The target is small ribosomal subunit protein bS6.

Target sequence: MNQYDLNLILNPNISAEQVQTEKDYIENAVRNAGAEISNLDDLGNRRLAYQVGKDREGYYLMYTIKASGNPETAIASSLRLRDNVRRVLVVKDRPEWKTKKA

Starting minibinder sequence: SLFEKFERLRYYVIYLYIVFILNAEEYKEDLNDILDFMGVKKSIRKEIKDKMDSYFFKISKNDDMDEIKRLFNELSLWVFEAILNQ

Folding the sequences together gives this model.
């Protein structure tokens, strides 16, 4: 099993209900790619150091997912269809010296 | 293998972009840490840092996810070759 960080930046101007709609879609895309979600960090709206598209804010979600293969392409292809999904950034094996407090 | 080393670098580049958009000071620190970890000579670091910044600004302004993917791959290849030829 391989572990991936799935980092998503959503439209900062959507309602909590719309965020939940995107979460449901994301979780289905992850399952359809043959992966499992082991954790979600919902970081909410965050001011960005640099723009993403035309926005200096974004709604930030970080999923930890596990898969036996590499689900990156399948997840990205599915999520890029969502107008409210601004970035899909997949990282394998985040550098351990920068991990959260154990 | 070279493929595995390139893939690791590709993921480091994506990680660095995430930090770039979240926290400019943490990005500078993390970039130095990654270059140290990879054994990159000091003599080529300014060129790598300049290239990273240039591409990350371009990526951040872009609305086309296919072009963003191309830019990440292009940057990763450039950095990989720079490290191999150091």
């Amino acid at each position: 099993m391989n572990q991936y960080d799935l980092n998503l930046i959503l439209n900062p101007n959507i309602s909590a209900e719309q965020v939940q709609t995107e979460k449901d879609y994301i979780e289905n895309a992850v399952r359809n790619a043959g992966a499992e979600i082991s954790n979600l960090d919902d970081l909410g709206n965050r001011r960005l150091a640099y723009q993403v598209g035309k926005d200096r804010e974004g709604y930030y979600l970080m999923y930890t997912i596990k898969a036996s293969g590499n689900p990156e392409t399948a997840i990205a292809s599915s999520l890029r269809l969502r107008d409210n999904v601004r970035r899909v950034l997949v990282v394998k094996d985040r550098p351990e010296w920068k991990t959260k407090k154990a | 293998s070279l493929f595995e080393k390139f893939e690791r670098l590709r993921y480091y580049v994506i990680y660095l972009y995430i930090v770039f958009i979240l926290n400019a000071e943490e990005y500078k620190e993390d970039l130095n840490d990654i270059l140290d970890f990879m054994g990159v000579k000091k003599s080529i670091r300014k060129e790598i840092k300049d290239k990273m910044d240039s591409y990350f600004f371009k990526i951040s302004k872009n609305d086309d996810m296919d072009e963003i993917k191309r830019l990440f791959n292009e940057l990763s290849l450039w950095v990989f070759e720079a490290i191999l030829n150091q």

All structures and effects described here are computed predictions, and none has been measured.

## Variant 1: R10K

R10, in the binder's first helix, forms a salt bridge with target E72. Replacing it with lysine gives a poorer predicted binder than the starting design, which remains the parent for the next variant. K10 keeps the positive charge but makes no lasting contact with the target. Arginine's longer reach and broad guanidinium group probably help it meet the carboxylate.

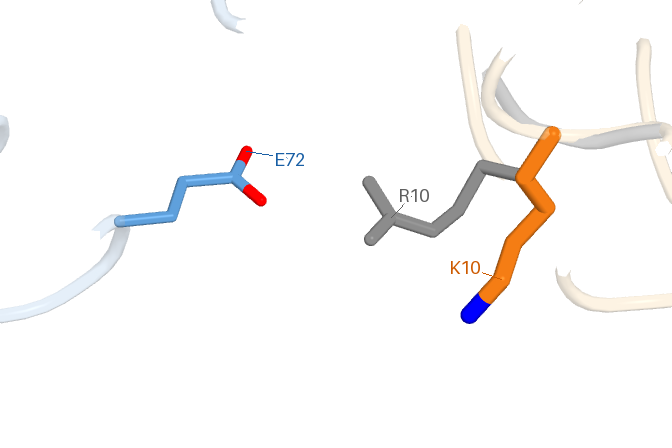
R10K beside target E72, with the old side chain in gray, the new one in orange and the target residue in blue. In every panel, a dashed line is a polar contact in that particular model; the text counts only contacts that most of the models share.

## Variant 2: K61Y

Tyrosine replaces K61, a helix 3 residue that rests against target Q51. Predicted affinity decreases sharply. The binder can no longer be placed reliably on the target, so no contacts can be assigned to Y61. One possibility is that a rigid ring fits badly where a flexible lysine could bend aside.

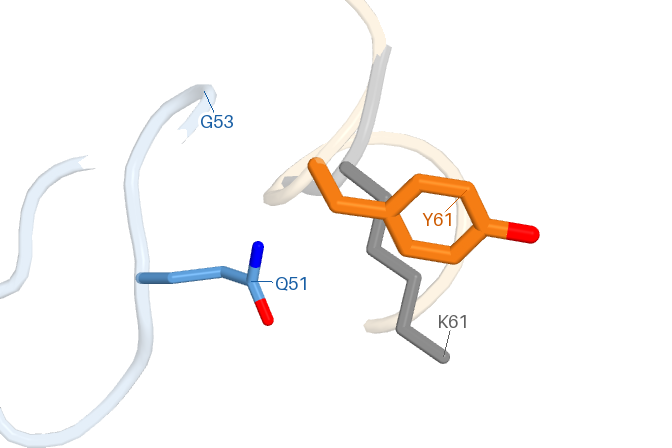
K61Y near target Q51 and G53, with the variant laid onto the parent's pose.

## Variant 3: S60A

S60 in helix 3 hydrogen-bonds to the backbone of target Q51, while its own backbone bonds to target G53 and R87. With alanine here, the modelled interaction is about as strong as before, and the parent is kept. The bond to Q51 goes with the hydroxyl, but the other bonds survive. The main chain appears to do the useful work at this position.

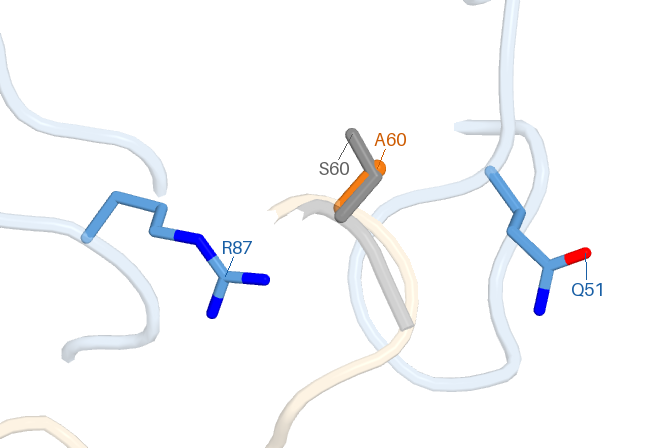
S60A with target Q51 and R87.

## Variant 4: F72Y

Binder F72, in helix 4, lies against target L89, and tyrosine adds a hydroxyl to its ring. Predicted affinity is essentially unchanged, and the substitution is not retained. Y72 still meets L89, suggesting room for the hydroxyl but little use for it. Binder S60 loses its bond to target Q51, again at no evident cost.

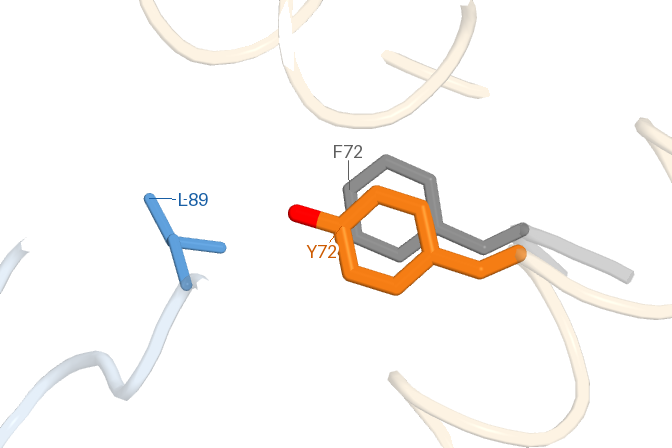
F72Y next to target L89.

## Variant 5: E26N

E26 in helix 2, which only grazes target K98, becomes asparagine. The modelled interaction gets much weaker. N26 has no persistent target partner, and over in helix 1, R10 loses target E72 and Y11 loses target N70 and V90, although Y15 gains target W97. Removing a negative charge near K98 may contribute, but so slight a contact does not explain so large an effect.

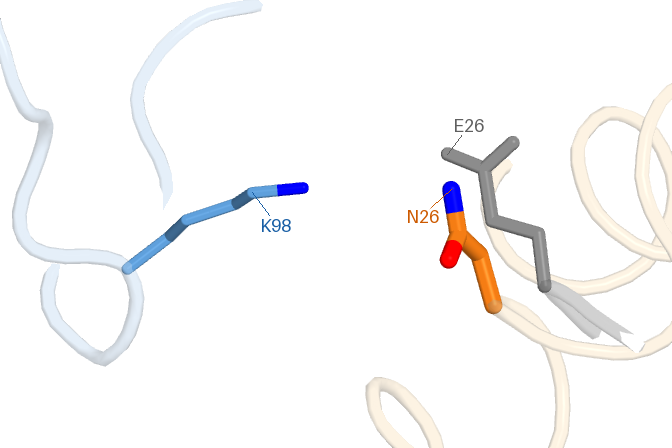
E26N with target K98.

## Variant 6: K69D

K69 in helix 4 has no regular contact with the target, and aspartate reverses its charge. This variant is a better predicted binder and becomes the parent. D69 forms a salt bridge with target R80, which already pairs with binder D66. The likely benefit is an attractive charge near this arginine in place of a repulsive one.

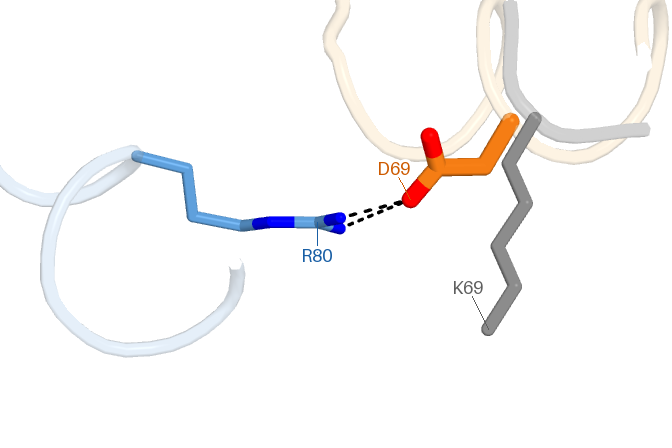
K69D beside target R80.

## Variant 7: R10M and I14M

Methionine replaces two helix 1 residues: R10, the partner of target E72, and I14, which sits on target L89 and V91. Together they make a far poorer predicted binder. M14 keeps its hydrophobic partners, but M10 cannot form the salt bridge, and binder Y11 and Y15 also shed contacts. Losing arginine is a plausible cause, as in R10K, though the effects of the two substitutions cannot be separated.

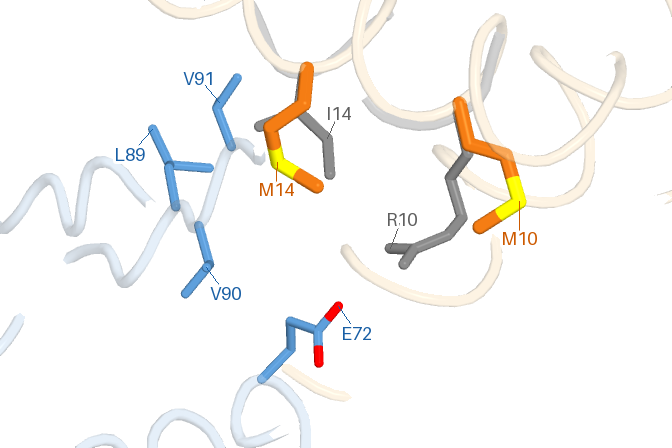
R10M and I14M with target E72, L89, V90 and V91.

## Variant 8: Y11V

Y11 in helix 1 hydrogen-bonds to target N70 and E72 and lies across the target strand from V90 to K92. With valine in its place, predicted affinity decreases greatly. V11 touches only V91, binder R10 loses its salt bridge, and binder I14 slips off V91. New bonds from binder R8 to the target backbone do not compensate. A short, nonpolar side chain apparently cannot both cover the strand and reach the polar residues beyond it.

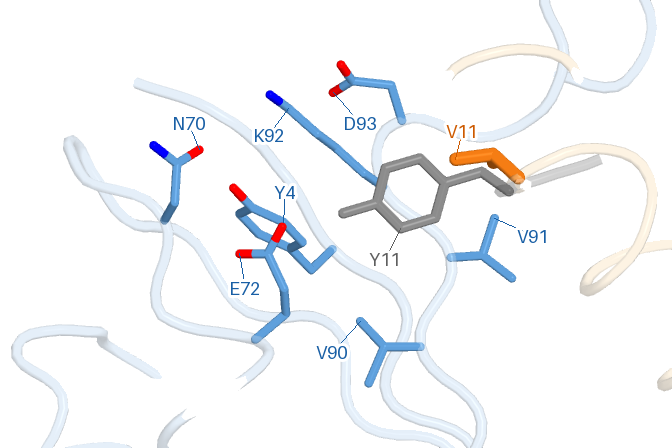
Y11V among target Y4, N70, E72 and V90 to D93.

## Variant 9: D63E and F72L

D63, in the loop between helices 3 and 4, brushes target G53 and becomes glutamate, while F72, against target L89, becomes leucine. The modelled interaction gets stronger, and both substitutions join K69D in the parent. E63 lightly touches target G53 and K54, and L72 only just reaches L89. Elsewhere, binder Y17 gains a hydrogen bond to target R87, and binder K61 settles against target Q51. The benefit may therefore be indirect, and neither substitution can be credited alone.

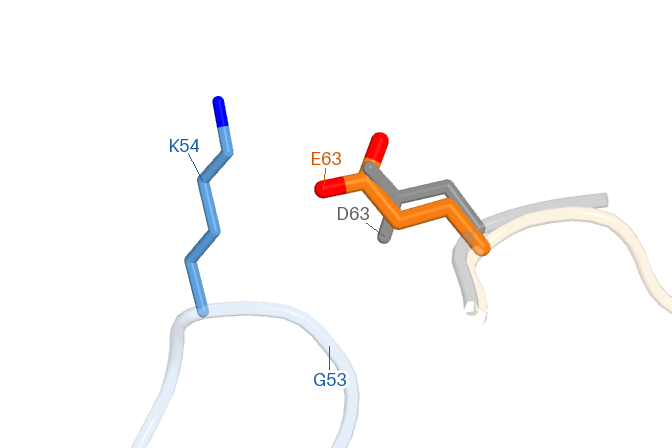
D63E near target G53 and K54.

## Variant 10: Y17E

Glutamate replaces Y17 of helix 1, which covers target L89 and now bonds to target R87. The result is a much poorer predicted binder, with no dependable placement on the target. Although glutamate could in principle pair with arginine, it probably makes a poor substitute for a ring against the nonpolar L89.

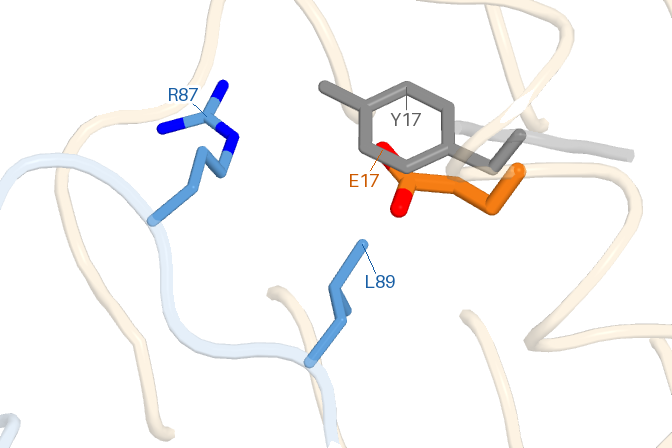
Y17E with target R87 and L89.

## Variant 11: F20L

F20 in helix 1 leans on target Y50 and is changed to leucine. Predicted affinity decreases steeply. L20 still touches Y50, but binder Y11, Y15 and K61 lose contact with target N70, V91 and Q51, respectively. A flat aromatic ring may suit Y50 better than a branched side chain does, helping to position the rest of the binder.

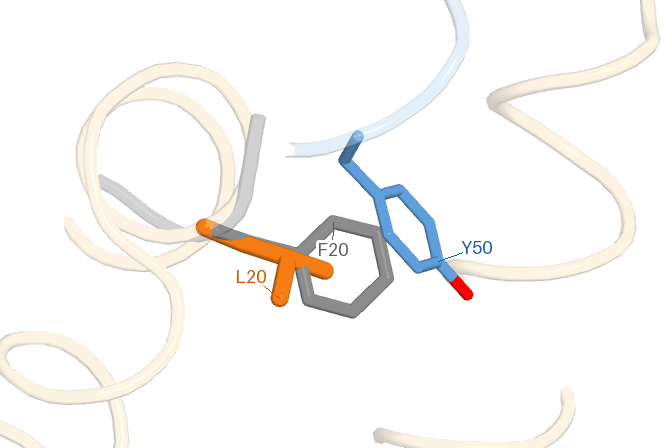
F20L beside target Y50.

## Variant 12: D30E

D30 in helix 2 forms a salt bridge with target K98, and glutamate lengthens it by a methylene group. The variant is about as good a predicted binder as the parent, so D30 stays. E30 keeps the bridge and adds a hydrogen bond to target W97, while binder Y12 loses target P95. Either acid seems to serve, and an added hydrogen bond need not bring a net gain.

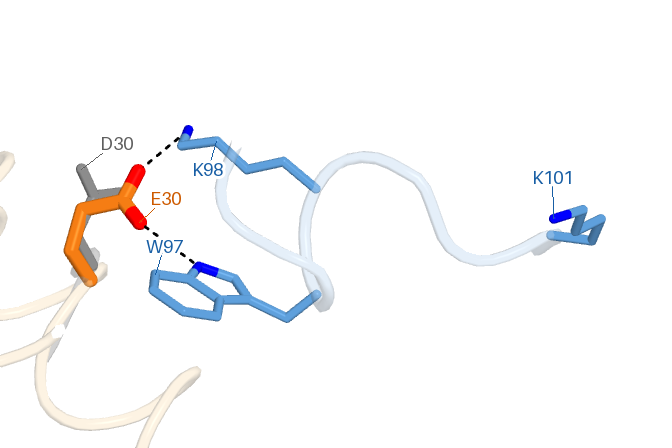
D30E with target W97, K98 and K101.

## Variant 13: I34M

I34, also in helix 2, sits against target W97 and is exchanged for methionine. Predicted affinity increases, and M34 is carried into the parent. It too contacts W97, but most changes occur elsewhere: binder R8 bonds to the backbone of target K92 and R94 and pairs with target E96, while binder M65 leaves target V85. The flexible, unbranched methionine may let the binder settle more favorably along this stretch of the target.

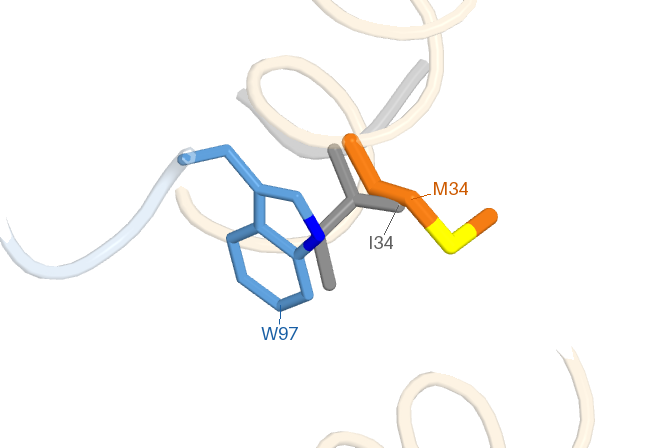
I34M next to target W97.

## Variant 14: F20G

Glycine at binder position 20 removes the side chain that meets target Y50. The modelled interaction gets weaker. G20 merely skims target A49 and Y50. Binder I21 gains target I9 and L48, but binder Y11 loses target N70, and packing around target W97 thins. Both substitutions at this position suggest that the ring matters. Size alone cannot be the reason, since leucine costs its own parent more, a difference the contacts do not clearly explain.

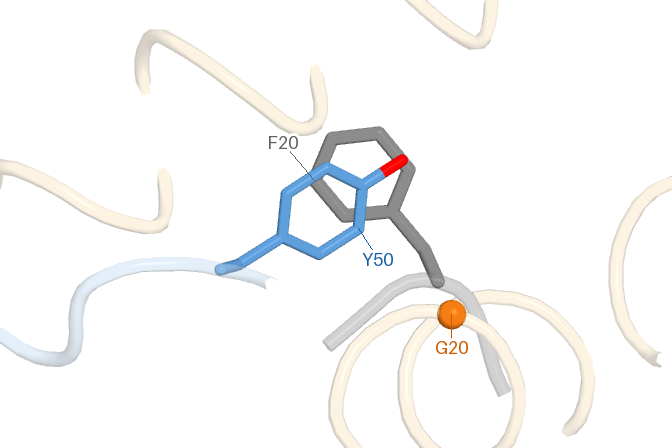
F20G with target Y50.

## Variant 15: Y11H and D33Y

Histidine replaces Y11, which spans target N70, E72 and V90 to K92, and tyrosine replaces D33 of helix 2, beside target W97. This pair yields a poorer predicted binder. H11 bonds to E72 and the K92 backbone and rests on V91 and K92, but misses N70 and V90. Y33 touches W97, while binder L16 and D30 lose their packing against it. Histidine seems to be a partial stand-in for tyrosine, although either substitution could cause the decline.

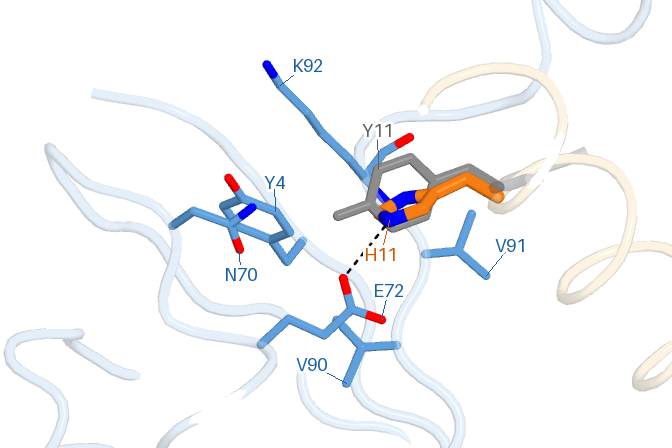
Y11H among target Y4, N70, E72 and V90 to K92.

## Variant 16: Y11E

Binder Y11, with its ring on the target strand and its bonds to target N70 and E72, now becomes glutamate. A large decrease in predicted affinity follows. E11 touches only target K92, and the salt bridge from binder R10 to E72 disappears. Loss of the ring is a likely cause, as with valine, perhaps compounded by placing an acid near E72.

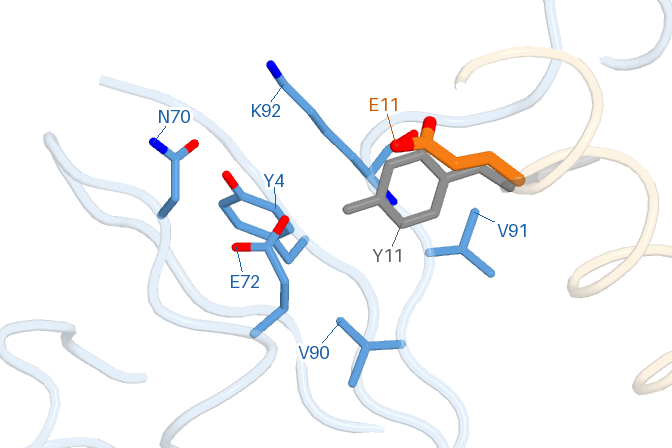
Y11E with target Y4, N70, E72 and V90 to K92.

## Variant 17: Y11R and M34Y

Arginine takes the place of Y11 at the same target site, and tyrosine takes that of M34 against target W97. The modelled interaction gets far weaker. Y34 still meets W97, but R11 touches only target K92, bringing like charges together. Binder R8 loses its bonds to the target backbone, and binder R10 its salt bridge. The other Y11 variants make arginine the likelier cause, but M34Y is not tested alone.

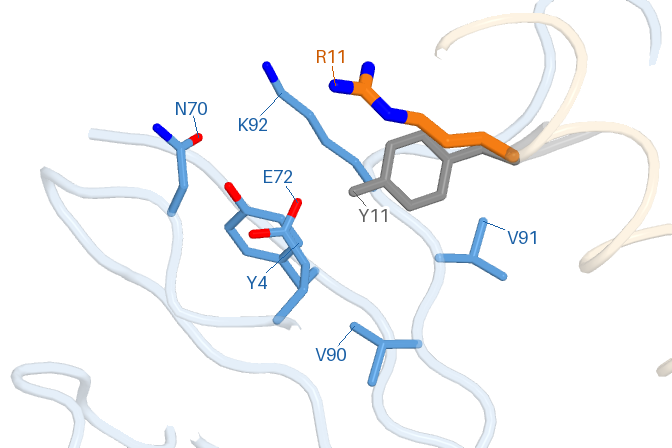
Y11R near target Y4, N70, E72 and V90 to K92.

## Variant 18: N62S

N62, in the loop after helix 3, bonds to target R87 through its backbone. When it becomes serine, predicted affinity decreases. S62 keeps that bond, but neighboring binder E63 loses the salt bridge it makes with target K54 in the current parent. Asparagine may help shape the loop so that E63 faces its partner.

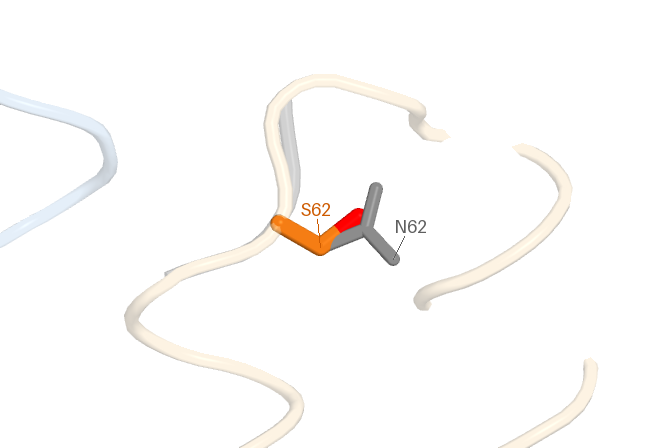
N62S, with no target residue near enough to be drawn.

## Variant 19: Y17D

Aspartate replaces binder Y17, the ring that lies on target L89 and bonds to target R87. This variant is a far poorer predicted binder, and its position on the target is too uncertain to assign contacts. The agreement with Y17E suggests that an acid cannot supply tyrosine's combination of nonpolar surface and polar tip.

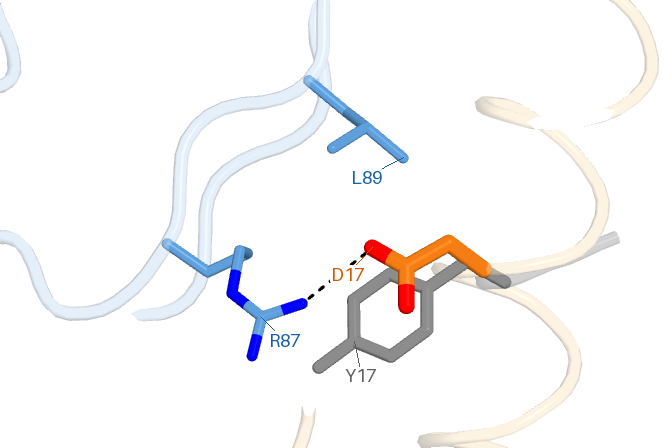
Y17D with target R87 and L89.

## The resulting design and its interface

The best design overall is variant 13, which carries I34M, D63E, K69D and F72L. It is a far better predicted binder than the starting design, and its interface is modelled with confidence.

Final sequence: SLFEKFERLRYYVIYLYIVFILNAEEYKEDLNDMLDFMGVKKSIRKEIKDKMDSYFFKISKNEDMDEIDRLLNELSLWVFEAILNQ

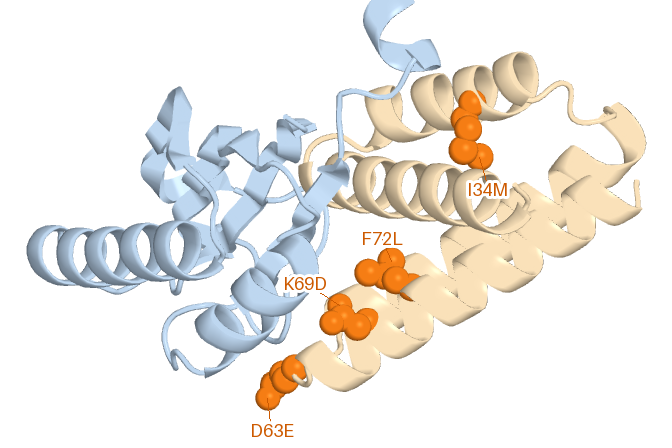
The final complex, with the target in pale blue, the binder in pale orange and the side chains that differ from the start as orange spheres.

The predictions favor a binder whose first helix lays aromatic and aliphatic side chains over target L89 to K92 and reaches on to target Y50. Tyrosine suits binder positions 11 and 17, where a ring covers the strand and a hydroxyl can reach polar neighbors. Phenylalanine is preferred at position 20, against Y50, and arginine at position 10, opposite target E72.

Around this core, the models favor methionine at binder position 34, against target W97, and acids facing the target's basic residues: E26 and either acid at position 30 near K98, and D69 near R80. Binder E63, near target K54, fits this pattern, though its benefit is seen only together with L72. Binder K61 and N62 are best kept, whereas position 60 accepts alanine and position 72 tolerates some variation.

The predictions argue against small or charged replacements for the two tyrosines, removal of the ring at position 20, and a bulky ring at position 61. They also call for care with side chains that hardly touch the target, since changing them can shift predicted affinity in either direction.